Q: The target is human C2 domain-containing protein 3 (C2CD3), with this sequence: SSGLLDVGLRYRRSPRTAEGVLAARTVSISVQIIRACGLQAAAKALAEREPALQFSATVGVNASVTTHLSFLPQGEQRRTHPVACSFCPEFSHHVEFTCNLVTQHCSGEACFLAELLEFAEVIFAVYHENTKSASDIISIESCKEYLLGVVKVPTKELLIKRSGITGWY

The starting minibinder is: STKIFIYVRGDSFEKLWEIAKKIIEEARKLGLYVIVTYDPKTGTLIILITGDSPEELEKVVELAKEIAEKYGAKVEVRIE

Folding the sequences together gives this model.
Amino acid sequence: SSGLLDVGLRYRRSPRTAEGVLAARTVSISVQIIRACGLQAAAKALAEREPALQFSATVGVNASVTTHLSFLPQGEQRRTHPVACSFCPEFSHHVEFTCNLVTQHCSGEACFLAELLEFAEVIFAVYHENTKSASDIISIESCKEYLLGVVKVPTKELLIKRSGITGWY
Amino acid sequence: STKIFIYVRGDSFEKLWEIAKKIIEEARKLGLYVIVTYDPKTGTLIILITGDSPEELEKVVELAKEIAEKYGAKVEVRIE
């Protein structure tokens, strides 16, 4: 197989929900992106079609990870900082999504967060980034990214496991 | 945050990579983030460093110049 990602998911209700029982209650979904490994195979596969990746496939990729909670808009995704030149980067990154207990389904209907978590996923995408060459015109977006892999972790177990979900995927 | 591009040119890829490794390590110690790209068309190693501390960024730029000089490599610096 290509690579693995070491992650953790936690679910925590707002402490104030006991007093303010109604609509103002929130929930925190904590996501830890700890590290990755085995990225060399993915990098080599990309380098077969992308000469710009030959260096990185040899010495290590500039890895970063995006995290997206499937029922949230794509613009709510978060990204780790890059770890240069590694096939087994250590991110030690933490992301917290604050969600309302009663929220809106993509169909527009109001629903309880638990209903969304039943079928939702946390989607992790692992990227390599290159700096655009000096011969390219300078722009605000001065890097090009290449997808190395995608990991999807279902959220339904958060409804059952108080300690959360952790491990390699 | 500020982006600094460090362009390193030399006649030995192995020496360029040794320079890059030292810069990566020092940037990491200072809480800065690094991306390393090699452009084979020009034989240039491009080190992109980002961070919020101008003082720490300046330290890495000066270190990069010192290391490159020690290895006989040319260094150009650009700030975005």
């Amino acid at each position: 197989s290509s690579g693995l990602l070491d992650v953790g998911l936690r679910y925590r209700r707002s402490p104030r929900t006991a007093e303010g029982v109604l609509a103002a209650r929130t929930v925190s979904i904590s996501v830890q992106i700890i590290r990755a490994c085995g990225l060399q195979a993915a990098a080599k596969a990309l380098a077969e079609r992308e000469p710009a990746l030959q260096f990185s496939a040899t010495v290590g990729v500039n890895a970063s990870v995006t995290t997206h909670l499937s029922f949230l808009p794509q613009g709510e995704q978060r990204r780790t900082h890059p770890v240069a030149c590694s096939f087994c980067p250590e991110f030690s990154h933490h992301v917290e999504f604050t969600c309302n207990l009663v929220t809106q389904h993509c169909s527009g209907e109001a629903c309880f967060l638990a209903e969304l978590l039943e079928f939702a996923e946390v989607i992790f995408a692992v990227y390599h980034e290159n700096t655009k060459s000096a011969s390219d015109i300078i722009s605000i977006e001065s890097c090009k990214e290449y997808l190395l892999g995608v990991v999807k972790v279902p959220t339904k177990e958060l409804l059952i496991k108080r300690s959360g979900i952790t491990g390699w995927y | 945050s500020t982006k600094i591009f460090i362009y390193v040119r030399g006649d030995s890829f192995e020496k360029l990579w040794e320079i890059a490794k030292k810069i990566i390590e020092e940037a990491r110690k200072l809480g800065l983030y690094v991306i390393v790209t090699y452009d084979p068309k020009t034989g240039t190693l491009i080190i992109l460093i980002t961070g919020d501390s101008p003082e720490e960024l300046e330290k890495v730029v000066e270190l990069a110049k010192e290391i490159a000089e020690k290895y006989g490599a040319k260094v150009e610096v650009r700030i975005e």

A: All structures and outcomes here are computed predictions, with no experimental confirmation.

Q: The first trial makes the binder replacements T2E, T37V and I79R. Is the set positive, negative or null for predicted affinity?

A: Negative, most likely, so the starting design remains the incumbent, the best so far. Binder Thr37, on strand 2, lies against target Asn130 and hydrogen-bonds to the backbone of target Thr131. Valine is similar in size and touches both residues, but it has no hydroxyl and the hydrogen bond disappears. Binder Ile46 also loses contact with Thr131. Binder positions 2, in a loop, and 79, on strand 4, make no steady target contact before or after. T37V is the natural suspect, though this trial cannot isolate it.

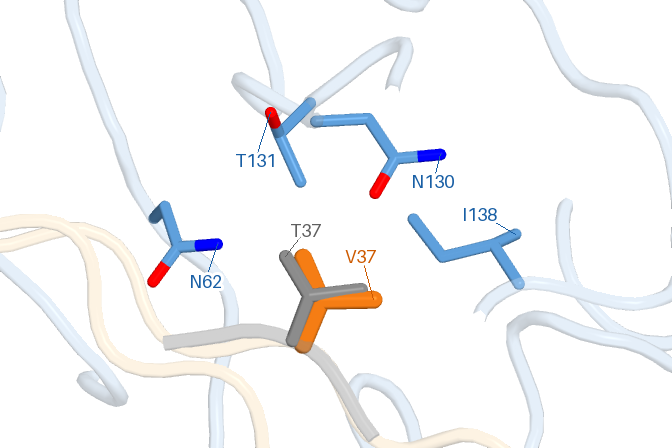
T37V, with the old side chain in gray, the new one in orange, and target Asn62, Asn130, Thr131 and Ile138 in blue. Throughout, dashed lines are the polar contacts of just the one model drawn; the discussion ignores those that don't recur across predictions.

Q: Does V60A make this a better or a worse binder?

A: A better binder, by prediction, and it becomes the incumbent. Position 60 is on the binder's helix 2, where neither valine nor alanine keeps a contact with the target, so contacts do not explain the gain. Alanine generally suits a helix better than beta-branched valine does, which might help the binder's own fold.

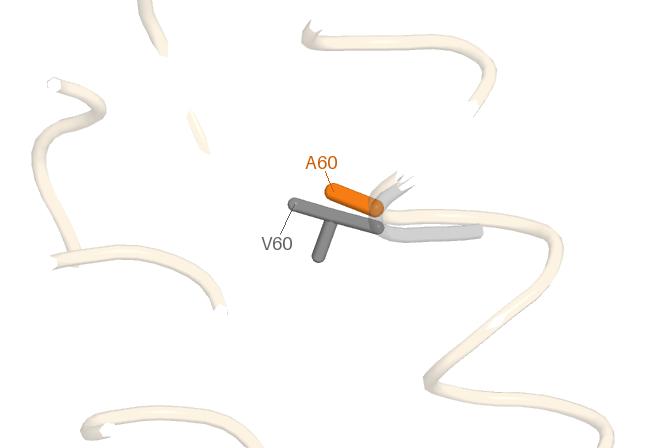
V60A, with no target residue near enough to draw.

Q: If the incumbent acquires V34I, which way does binding move?

A: Downward, in the prediction, so Val34 stays. This strand 2 residue rests against target Ala84. Isoleucine keeps that contact, but Ile24, on the binder's helix 1, loses its own contact with Ala84. The extra carbon may crowd a spot where valine already fits well.

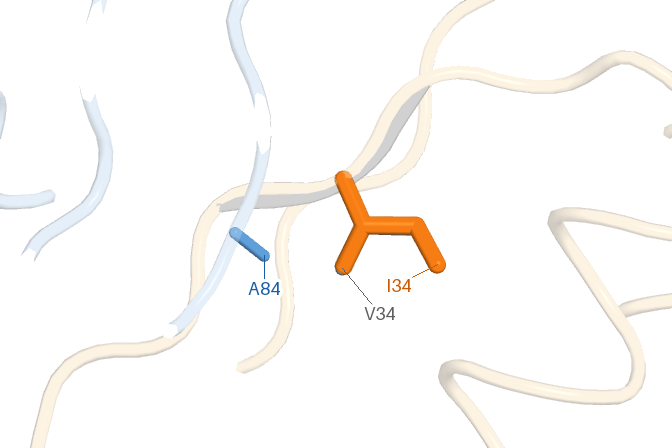
V34I beside target Ala84.

Q: Do V8I and F13W together tend to improve or spoil binding?

A: They are predicted to improve it slightly, and both are carried forward. On helix 1, binder Phe13 touches target Phe55, while the larger Trp13 reaches target Val59 as well. A broader ring plausibly covers more of this hydrophobic face of the target's helix. Binder position 8, on strand 1, has no lasting target contact with either side chain. The contacts point toward tryptophan, but this trial alone cannot assign the credit.

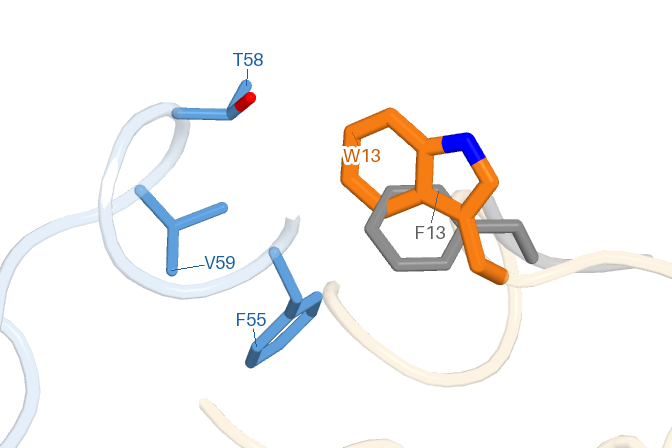
F13W with target Phe55, Thr58 and Val59.

Q: How does I79R alone rate for affinity: positive, negative or null?

A: Null, by prediction, and the incumbent is unchanged. Neither isoleucine nor arginine engages the target from this end of strand 4. Elsewhere, binder Ile35 gains a contact with target Cys143 and binder Arg78 with target Ala134, while binder Thr37 stops nestling against target Thr131. These shifts bring no net benefit.

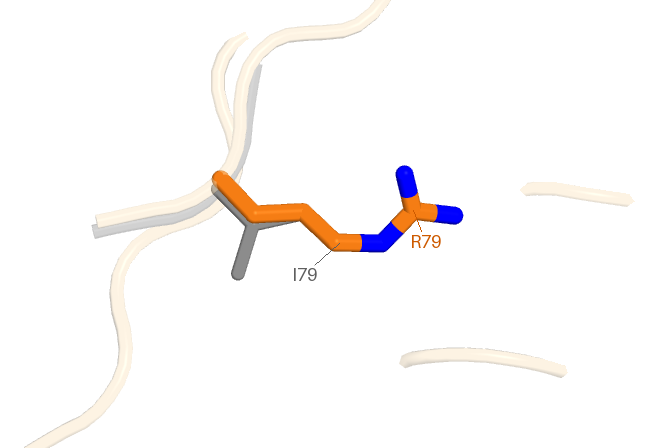
I79R, with no target residue within drawing range.

Q: Is the binder better or worse with R9E?

A: Neither; predicted binding stays comparable, and Arg9 is retained. The replacement reverses a charge on strand 1, but neither side chain has a steady partner on the target, which may be why the sign matters so little.

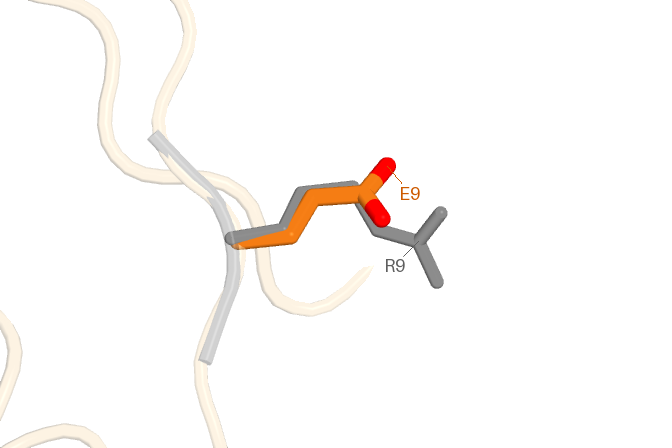
R9E, with no target residue close enough to show.

Q: Suppose the incumbent takes on L45S. Where does binding go?

A: Steeply downward, in the prediction, so Leu45 stays. From the binder's strand 3, leucine presses against target Phe55, as do binder Trp13, Trp17, Val36 and Tyr38. With serine, the binder can no longer be placed on the target with confidence. A small polar side chain probably leaves a hole in this hydrophobic cluster, and it may unsettle the binder's fold too.

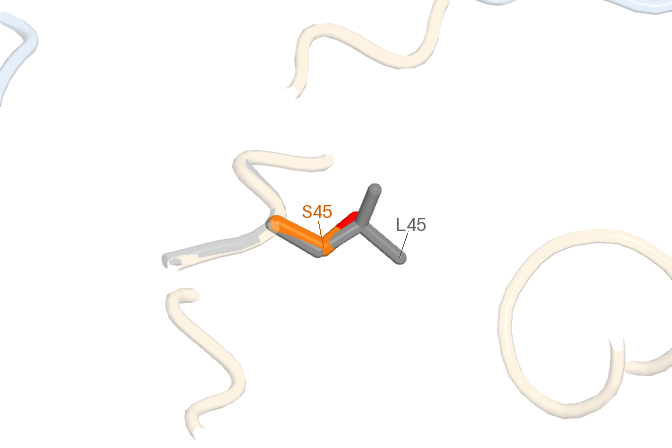
L45S, with the old binder laid onto the new pose and no target residue near enough to draw.

Q: Does I23V tend to improve binding or spoil it?

A: It seems to do neither in the prediction, and it is not adopted here. Position 23, on the binder's helix 1, has no steady target contact before or after. Binder Tyr7 picks up a contact with target Ala134, and binder Asp39 a hydrogen bond to target Ser133, so added contacts need not mean a better design.

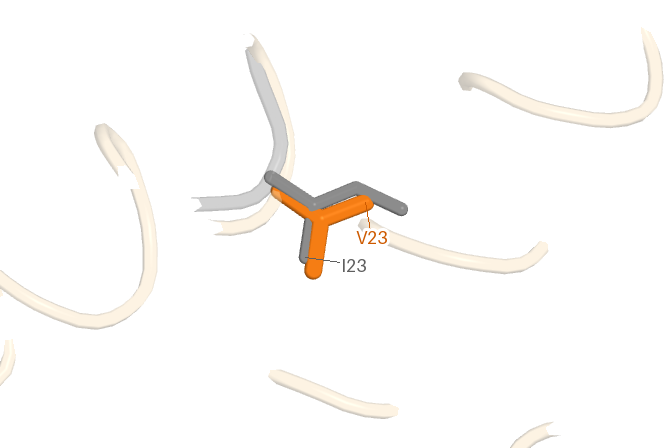
I23V, with no target residue close enough to appear.

Q: Rate D11M combined with I23V as positive, negative or null for affinity.

A: Slightly positive, as computed, and the pair joins the incumbent. Since I23V alone makes no clear difference, the gain seems to come from D11M or from the combination. Methionine removes a negative charge from a binder loop, but neither position holds a target contact before or after, so the contacts leave the gain unexplained.

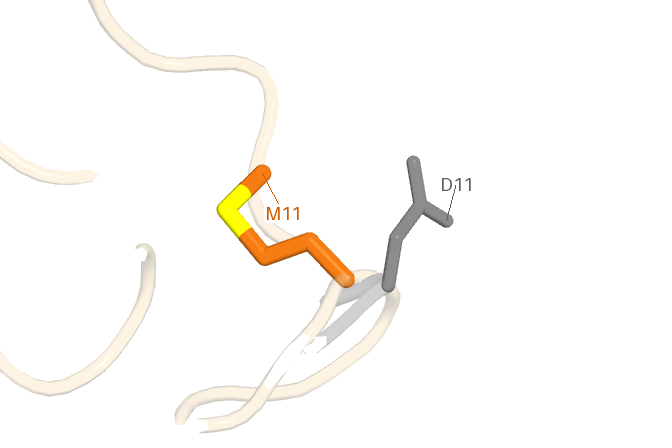
D11M, with no target residue in drawing range.

Q: Do T2E and I79R make a better or a worse binder?

A: Neither; modelled binding stays comparable, and the incumbent stands. Both positions still lack steady contact with the target. This is the first trial's set without T37V, which strengthens the suspicion that losing the binder's Thr37 hydroxyl lies behind that probable decline, although the surrounding design now differs.

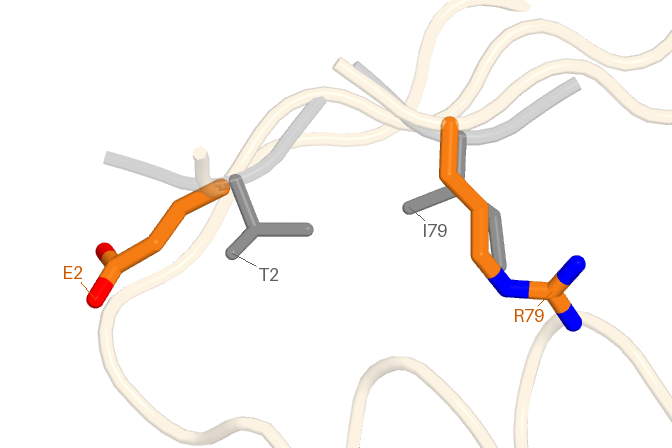
T2E and I79R, with no target residue near enough to show.

Q: If the incumbent acquires T2E, I8V and I79R, which direction does binding take?

A: Probably none; the prediction stays flat, and the incumbent keeps Ile8. None of these side chains, old or new, engages the target. The only addition to the previous trial is the return to valine at binder position 8. Its lack of effect suggests that F13W supplies the slight gain seen with V8I and F13W together.

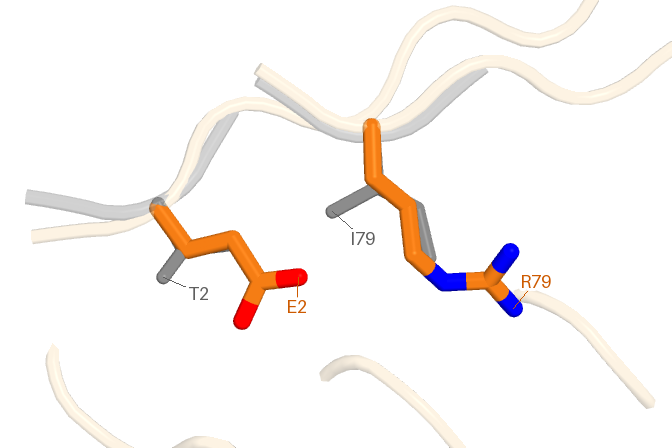
T2E and I79R, with no target residue close enough to draw.

Q: Does pairing V34L with T37L tend to improve or spoil binding?

A: It is predicted to spoil it severely, and neither replacement is kept. In the incumbent, binder Val34 meets target Ala84, while binder Thr37 lies against target Asn130 and Thr131 and hydrogen-bonds to the latter's backbone. The variant sits differently on the target: its Leu34 only grazes target Phe112, and its Leu37 settles against target Phe71, Leu101 and Leu116. Extra bulk and the missing hydroxyl may disrupt the original fit of strand 2, though the blame cannot be divided between the replacements.

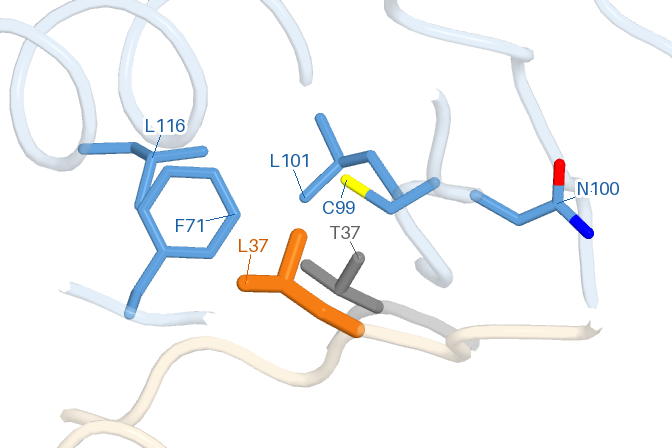
T37L, with the old binder laid onto the new pose, near target Phe71, Cys99, Asn100, Leu101 and Leu116.

Q: Is Y38E positive, negative or null for affinity?

A: Strongly negative, by prediction, so Tyr38 stays. The tyrosine, on the binder's strand 2, leans on target Phe55, whereas glutamate merely brushes target Gln54. Binder Trp13 and Trp17 also lose Phe55, and Trp13 loses target Val59. New contacts do not compensate: binder Lys3 hydrogen-bonds to the backbone of target Glu141, and binder Phe5 and Tyr7 meet target Ile140 and Ala134, respectively. Trading an aromatic ring for a charge appears to break up the cluster around Phe55.

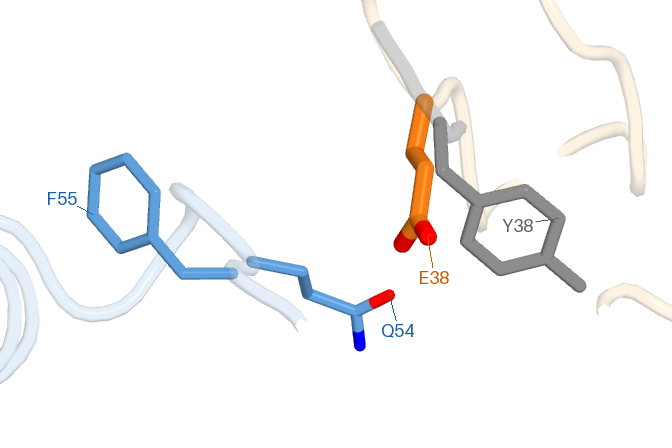
Y38E with target Gln54 and Phe55.

Q: With T2E, R9E and I79R together, is the binder better or worse?

A: Neither; expected binding stays comparable, and the incumbent holds. None of the three positions has a steady target contact before or after, and the result agrees with the trials of R9E alone and of T2E with I79R.

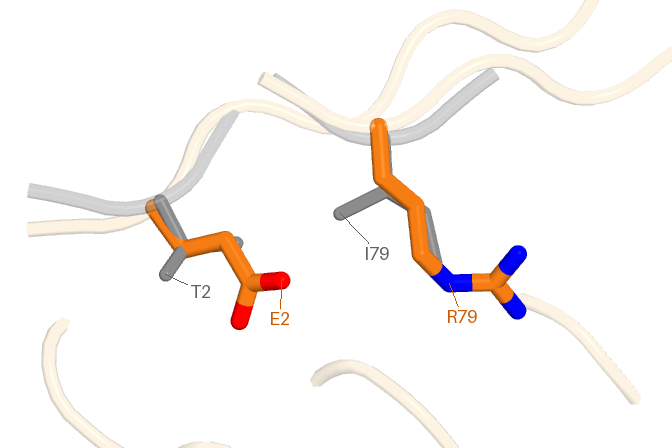
T2E and I79R, with no target residue sufficiently close to draw.

Q: Which design is best overall?

A: The incumbent carrying V8I, D11M, F13W, I23V and V60A. It is predicted to bind far better than the start, with a confidently modelled interface. Its sequence is: STKIFIYIRGMSWEKLWEIAKKVIEEARKLGLYVIVTYDPKTGTLIILITGDSPEELEKAVELAKEIAEKYGAKVEVRIE

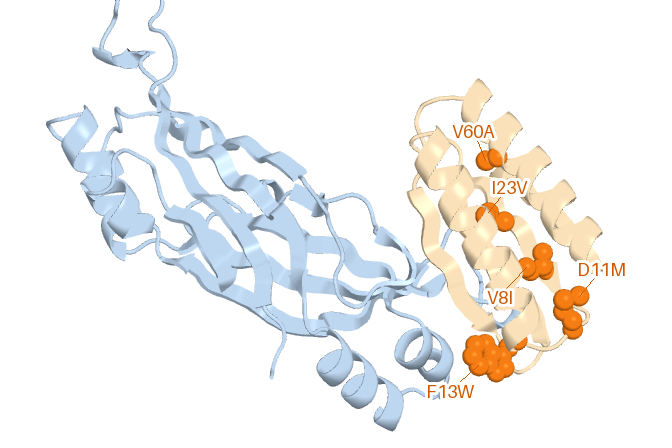
The whole final complex, with the target in pale blue, the binder in pale orange, and side chains that differ from the start as orange spheres.

Q: What does this target want from a binder?

A: The predictions favor a hydrophobic cluster around target Phe55, built from binder Trp13, Trp17, Val36, Tyr38 and Leu45, with the tryptophans also covering target Val59.

They also favor a closely fitted strand 2. Binder Tyr33 and Ile35 meet target Pro82, binder Val36 makes a backbone hydrogen bond to target Asn62, and the binder's compact Val34 shares target Ala84 with its Ile24. Binder position 37 seems to need a small hydrogen-bonding side chain, as threonine provides, for the backbone of target Thr131, a residue that binder Phe5 and Ile46 also touch. Away from the interface, alanine is preferred to valine at binder position 60, and methionine at 11 may help slightly.

The predictions argue against a small polar residue at binder position 45, a negative charge at 38, extra bulk at 34 and, probably, removing the hydroxyl at 37.